The target is an HTH LuxR-type domain-containing protein from Burkholderiaceae, possibly a single domain of it. The site combines a short strand, several helical stretches and the chain's C-terminal end.

Target sequence: MHVGNSTGRHRPKALPSVHSPPAKASLSARELTIAQLVISGRSSKEIAKALAISPATVRKHRENIFRRVGVHSAVQLSVWWSQP

Starting nanobody: QVQLVESGGGSVQAGGSLRLSCAASGSNFSIYSFGWYRQAPGKQRELVAAISEYGRTLYADFVKGRFTISRDNAKNTVYLQMNSLKPEDTAVYYCKATLTRGGGGRALDEYWGQGTQVTVSS

The predicted pose of the binder on its target:
């Protein structure tokens, strides 16, 4: 697409709108727990301590959670959760 | 303060269904989010499904569409409809209420029920 050399067809894929409905989210059991802790306002360091895992592992889980829900930050996740 | 009482547990054959209920009393039910957790013998308690005060839901991937969390604010009750039950679903199921009001998002209150046993036999 960026180096667009697809032969004979134009398939512009519309990027998901930033205003799209949240993705249907099915999370691993650990990621679901982490998502709820993020929503409650815990930092990656606090979550790491509570779950006895590294902060780097928490950050990786946060990235996966944000992608699966369709948000880009903890604030956006919390807004999505707490909005009608 | 919120008190939570789970019910609806019991024994069922694999492939069967159960509906768990979590009746809340005390403070204003509608401002709380809720979660269903389960704990099998020798395992850590794990979150199964969660529902926000506005009805947003999140599920563990092991649920695979078999369970549905819902809430009825008029009855101050949260439900877990459990279909296509498997022996692996055998656990004590707990309801948790969390206050998740805005402003920084920190949970101020967390309350747990005493649990209800679910047993799925093959």
């Amino acid at each position: 697409m960026h180096v667009g050399n697809s032969t004979g067809r134009h398939r512009p894929k519309a990027l998901p709108s930033v205003h799209s409905p949240p993705a249907k989210a099915s999370l691993s059991a650990r990621e679901l727990t982490i998502a709820q802790l993020v929503i409650s306002g815990r930092s990656s360091k606090e979550i790491a301590k509570a779950l006895a895992i590294s902060p780097a592992t928490v950050r990786k889980h946060r990235e996966n959670i944000f992608r699966r829900v369709g948000v880009h930050s903890a604030v956006q996740l919390s807004v999505w959760w707490s909005q009608p | 303060q919120v008190q939570l009482v789970e019910s609806g547990g019991g024994s069922v054959q694999a492939g069967g269904s159960l509906r768990l209920s979590c009746a809340a009393s005390g403070s204003n039910f509608s401002i709380y989010s809720f979660g269903w957790y389960r704990q099998a013998p020798g395992k850590q308690r794990e979150l199964v499904a969660a529902i926000s005060e506005y009805g947003r839901t999140l599920y563990a991937d092991f649920v695979k569409g078999r369970f549905t969390i819902s809430r009825d604010n008029a009855k101050n009750t949260v439900y877990l409809q459990m279909n296509s039950l498997k022996p692996e679903d055998t656990a004590v199921y707990y309801c948790k209420a969390t206050l998740t009001r805005g402003g920084g998002g920190r949970a101020l209150d967390e309350y747990w029920g005493q649990g209800t046993q679910v047993t799925v036999s093959s």

All structures and binding effects described here are computed, and none is measured. Residues are numbered sequentially along each chain, without an antibody scheme.

At the start, the binder's CDR2 loop gathers around target Trp80 and Trp81, its Tyr59 and Asp61 pair backbones with target Leu27, and its CDR3 reaches target Ser40 and Glu46. Each variant is made from, and compared with, the best design so far, called the baseline.

Is the I51V variant predicted to improve on the baseline?

Prediction: No, it is a step backward. Isoleucine and valine both merely graze target Trp81 from this CDR2 position, but neighbouring binder Ala50 loses its packing against target Gln36. Isoleucine may help support the loop, and it stays.

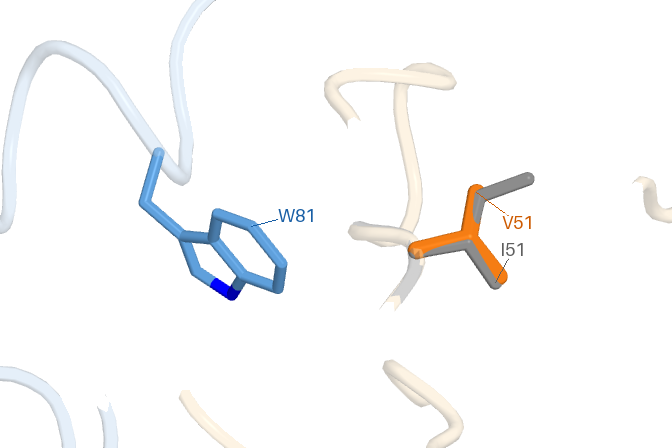
I51V near target Trp81, with the old binder overlaid on the new pose, the old side chain gray, the new one orange and the target blue. These views use one predicted model apiece and draw its polar contacts as dashes; the text goes by what most predictions agree on, which may be fewer bonds.

Which way does binding move with T100R, G103L and A107I, all in CDR3?

Prediction: Upward, as modelled binding improves. Thr100 and Gly103 have no lasting contacts, whereas Arg100 hydrogen-bonds to target Gln36 and Ser40 and rests against Ile39, and Leu103 meets target Ser78 and Val79. Ile107 still lies against target Ser40, without alanine's backbone bond. Binder Thr57 also gains backbone bonds to target Ala23 and Ala25. Longer side chains plausibly let CDR3 reach the helices, though no single swap can take the credit. All three enter the baseline.

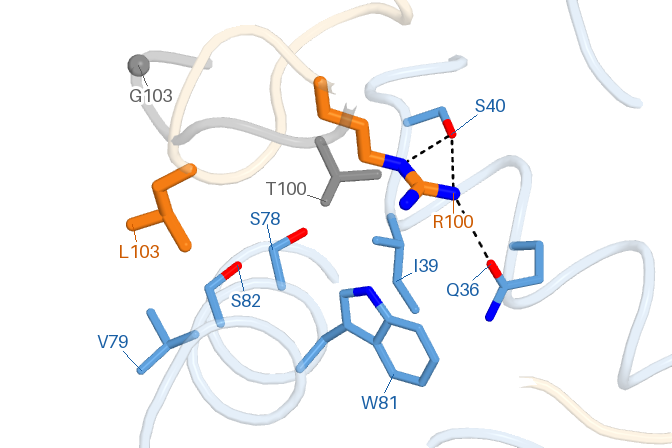
T100R and G103L with target Gln36, Ile39, Ser40, Ser78 and Val79.

Does the R56I variant bind worse than the baseline?

Prediction: Yes, far worse. In CDR2, Arg56 lies along target Ala23, Trp80 and Trp81 and hydrogen-bonds to the backbone of Gln83 and Pro84. With isoleucine, no reliable binding arrangement emerges, perhaps because it lacks both the reach and the hydrogen-bond donors.

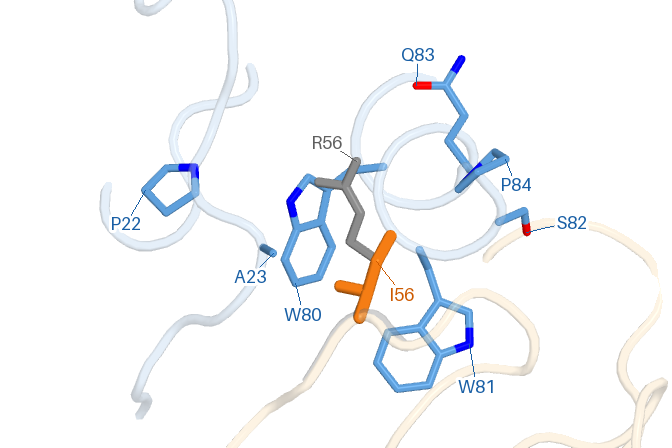
R56I overlaid on the baseline pose, near target Ala23, Trp80, Trp81 and Pro84.

Would the R100D variant be an improvement?

Prediction: No, a large step backward. Aspartate only skims target Ile39, Ser40 and Trp81, giving up arginine's hydrogen bonds to target Gln36 and Ser40. A short acidic side chain seems unable to span the gap from CDR3 to this helix.

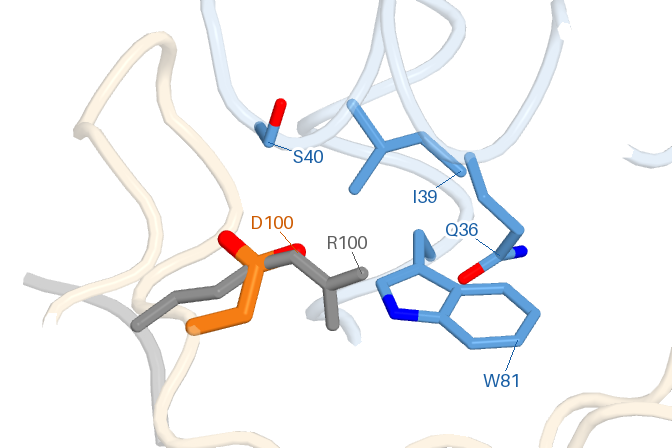
R100D with target Gln36, Ile39, Ser40 and Trp81.

In which direction do the CDR3 swaps R100S, G104S and R106G take binding?

Prediction: Downward, with weaker binding expected. Arg100's hydrogen bonds disappear, as does Arg106's salt bridge to target Glu46, and position 104 loses its faint contacts. The binder adopts a different pose, with Gly106 bonding to target Thr33. Removing both arginines may release the loop, but the effects are not separated here.

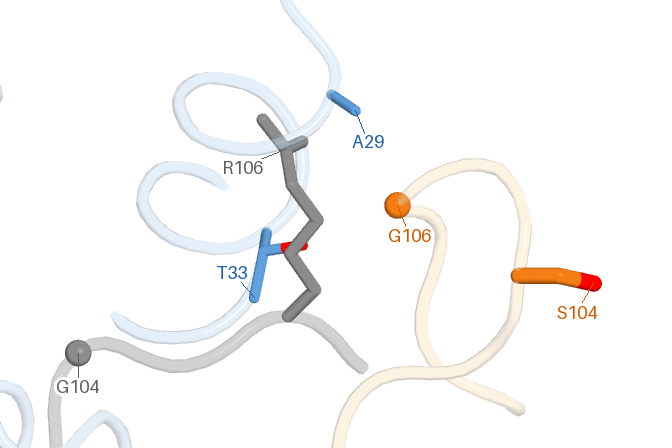
R106G and G104S near target Ala29 and Thr33, with the old binder overlaid on the new pose.

Is the S33G variant a poorer binder than the baseline?

Prediction: Yes, much poorer. Ser33 in CDR1 sits against target Trp81, while glycine holds no contact. Even a small side chain appears useful in enclosing that ring, and glycine may also loosen the loop.

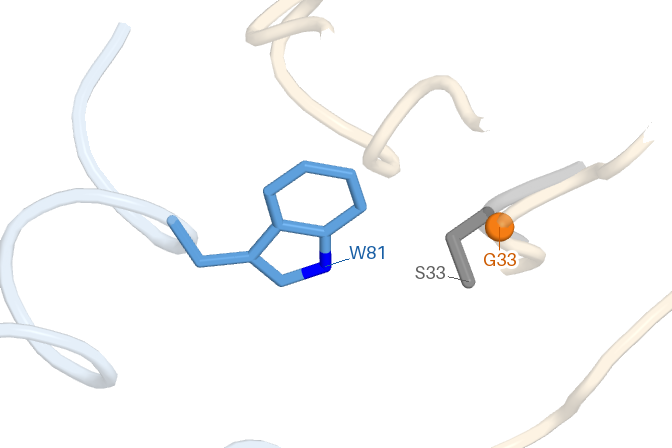
S33G beside target Trp81.

Does the L58E variant improve on the baseline?

Prediction: No, it falls far behind. Leu58 in CDR2 nestles among target Ala25, Leu27, Leu32, Trp80 and Trp81, and the glutamate variant cannot be placed with confidence. Burying a charge in this hydrophobic patch is the likely cost.

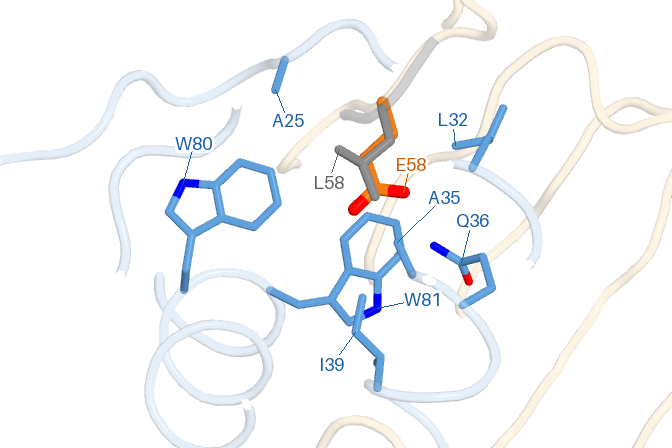
L58E overlaid on the baseline pose, near target Ala25, Leu32, Trp80 and Trp81.

Which way does binding go with I51R, Y54S and R56K in CDR2?

Prediction: Downward, as computed binding deteriorates. Arg51 only grazes target Trp81, like isoleucine. Ser54 gives up tyrosine's packing against target Ser82 but bonds to the backbone of Trp81 and Gln83. Lys56 preserves arginine's contacts, while binder Tyr59 loses touch with target Lys24. With so much retained, the contacts do not clearly explain the decline.

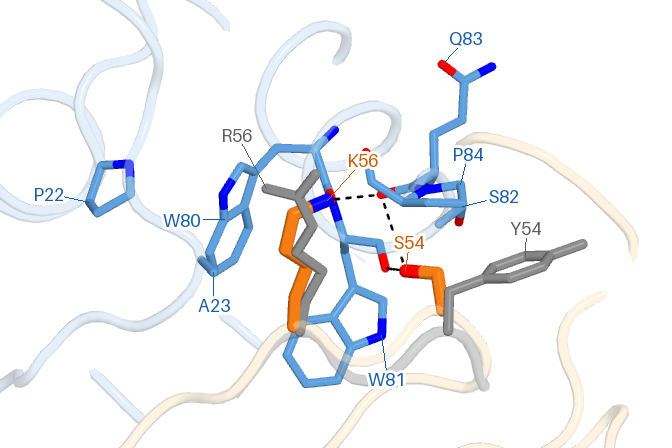
R56K and Y54S with target Ala23 and Trp80 through Pro84.

Is binding worse in the G105S variant?

Prediction: Yes, by a wide margin. Neither residue makes much contact from this CDR3 position, but binder Arg100 shifts its hydrogen bonds from target Gln36 and Ser40 to Ser82 and the Ile39 backbone. Glycine may permit a loop shape that aims the arginine well.

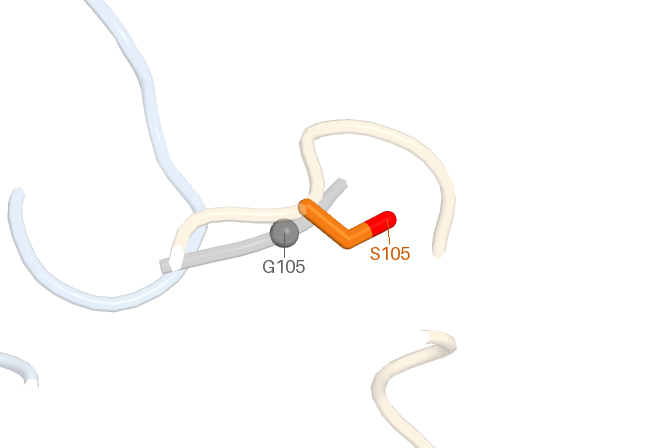
G105S, with no target residue close enough to be drawn.

Is the I51P variant an advance on the baseline?

Prediction: No, a major setback. Although Ile51 hardly meets the target, the proline variant finds no dependable pose. Proline restricts the backbone and removes an amide hydrogen, so it may distort the base of CDR2.

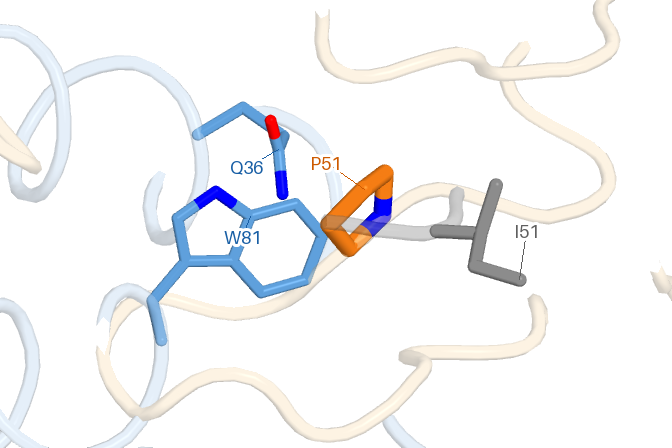
I51P overlaid on the baseline pose, near target Gln36 and Trp81.

Where do Y54H, R56Q and G105H together send binding?

Prediction: Sharply downward. No trustworthy pose shows what replaces the contacts of Tyr54 and Arg56 with the target's C-terminal end. Positions 56 and 105 are each sensitive to an earlier single swap, so either could contribute.

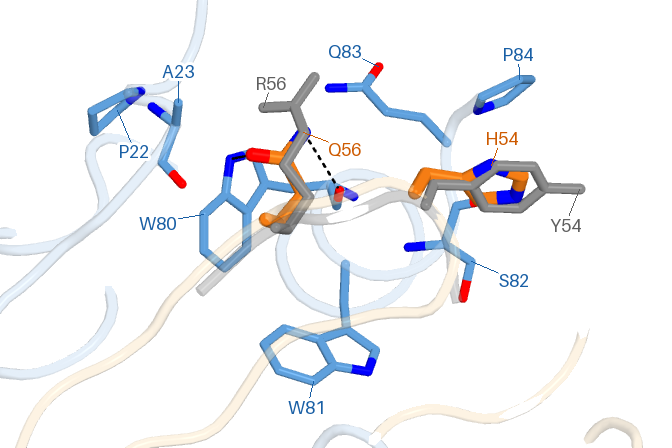
R56Q and Y54H with target Ala23 and Trp80 through Pro84.

Does the variant with S52L, R56V and I107S bind less well?

Prediction: Yes, far less well. In the baseline, Ser52 touches target Trp81 and bonds to its backbone, Arg56 holds the target's tail, and Ile107 meets target Ser40. The variant has no convincing placement. Losing two polar CDR2 side chains is a plausible cause, though I107S may share the blame.

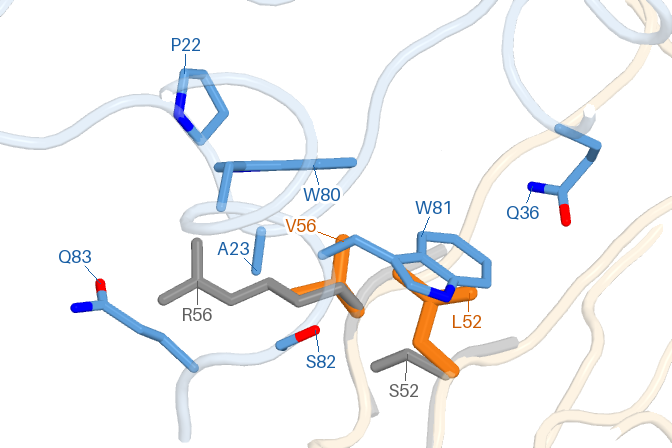
R56V and S52L overlaid on the baseline pose, near target Trp80, Trp81 and Gln83.

Do L58M, R100M and R106Q add up to an improvement?

Prediction: No, a long step backward. Met58 keeps target Leu32 and both tryptophans but exchanges Ala25 and Leu27 for Ala35. Met100 lies against target Ile39 and Ser40 without hydrogen bonds, and Gln106 forms no salt bridge. The remaining packing apparently cannot make up for these combined losses.

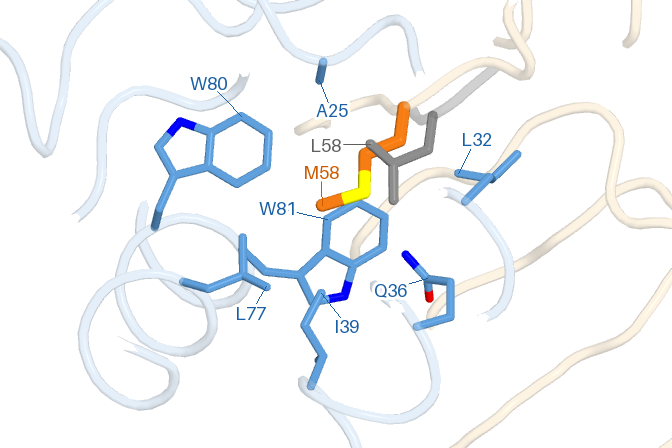
L58M with target Ala25, Leu32, Trp80 and Trp81.

In which direction does the R106Y variant shift binding?

Prediction: Steeply downward. Arg106 in CDR3 pairs with target Glu46, despite the like charge of target Arg42 nearby. Tyrosine only brushes that arginine, and binder Ile107 comes away from target Ser40. The salt bridge seems to outweigh the repulsion.

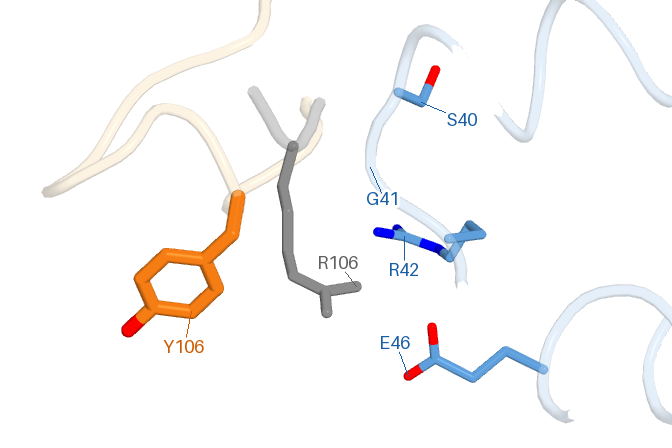
R106Y with target Ser40, Gly41, Arg42 and Glu46.

Is the L103H variant worse than the baseline?

Prediction: Yes, worse. Histidine keeps leucine's contact with target Val79 but trades Ser78 for Ser82, and binder Thr57 loses both backbone bonds to the target. A nonpolar side chain may seat CDR3 better on this helix, with effects reaching CDR2.

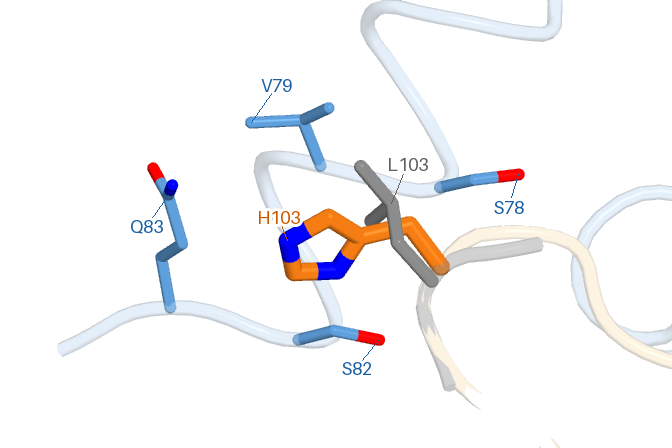
L103H with target Ser78, Val79, Ser82 and Gln83.

Is R106G on its own an improvement?

Prediction: No, a step backward. The salt bridge to target Glu46 gives way to a glancing touch on Ser40, and binder Thr57 again loses its backbone bonds. Glycine costs less than tyrosine, perhaps because it adds no bulk, but both results point to the value of the charge pair.

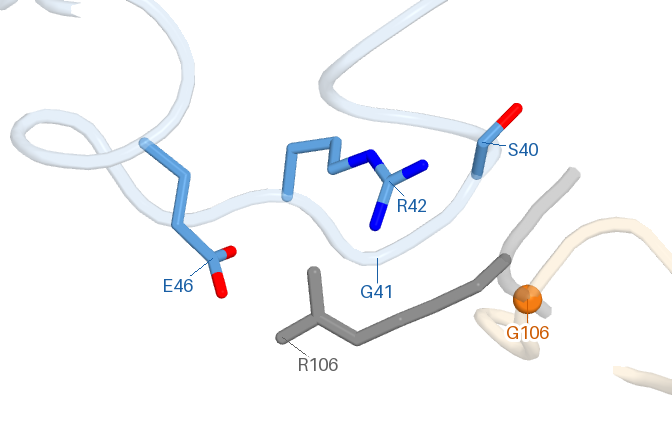
R106G with target Ser40, Gly41, Arg42 and Glu46.

Which way does binding move in the Y54G variant?

Prediction: Upward, with stronger binding expected. Tyr54 in CDR2 leans on target Ser82, Gln83 and Pro84, while glycine scarcely reaches the latter two. Binder Arg56 now packs against target Gln83 and loses its bond to that residue's backbone. Removing the ring may let the loop settle around the target's tail, though the contacts alone do not establish why. This swap joins the baseline.

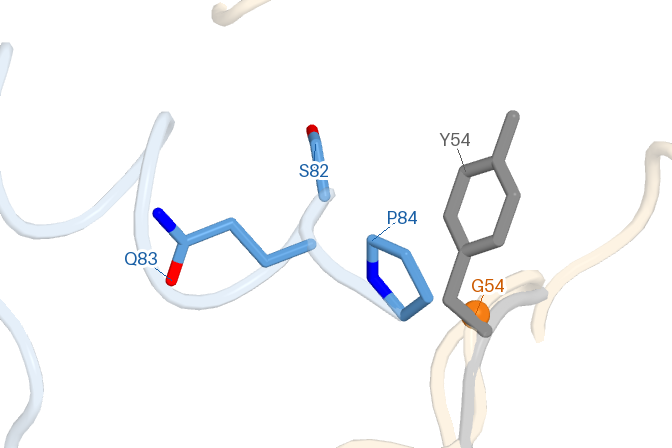
Y54G with target Ser82, Gln83 and Pro84.

The best design overall carries Y54G, T100R, G103L and A107I. It is predicted to bind far better than the starting nanobody, with a confidently modelled interface.

Final sequence: QVQLVESGGGSVQAGGSLRLSCAASGSNFSIYSFGWYRQAPGKQRELVAAISEGGRTLYADFVKGRFTISRDNAKNTVYLQMNSLKPEDTAVYYCKATLRRGLGGRILDEYWGQGTQVTVSS

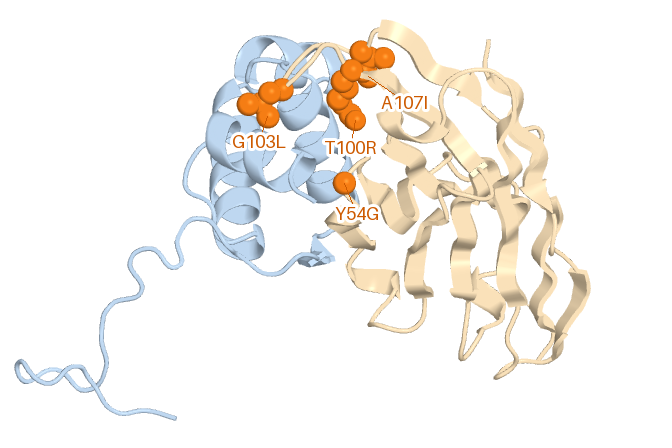
The final complex, with the target pale blue, the binder pale orange and the side chains that differ from the start as orange spheres.

Against this target, the predictions favor a binder that surrounds target Trp80 and Trp81, using hydrophobic Leu58, small Ser33 and Ser52, and long, positive Arg56, which also bonds to the target's tail. Beside them, binder Thr57, Tyr59 and Asp61 pair backbones with the target from Ala23 to Leu27, although no swap tests those positions. In CDR3, the favored set is Arg100 for target Gln36 and Ser40, nonpolar Leu103 for target Ser78 and Val79, and Arg106 for target Glu46. Ile107 accompanies them, its own contribution unresolved.

The predictions argue against a charge at binder position 58, shorter or uncharged replacements for the three arginines, and glycine at 33. They also favor Ile51, Gly54 and Gly105, which hardly touch the target and probably serve by shaping the loops that do.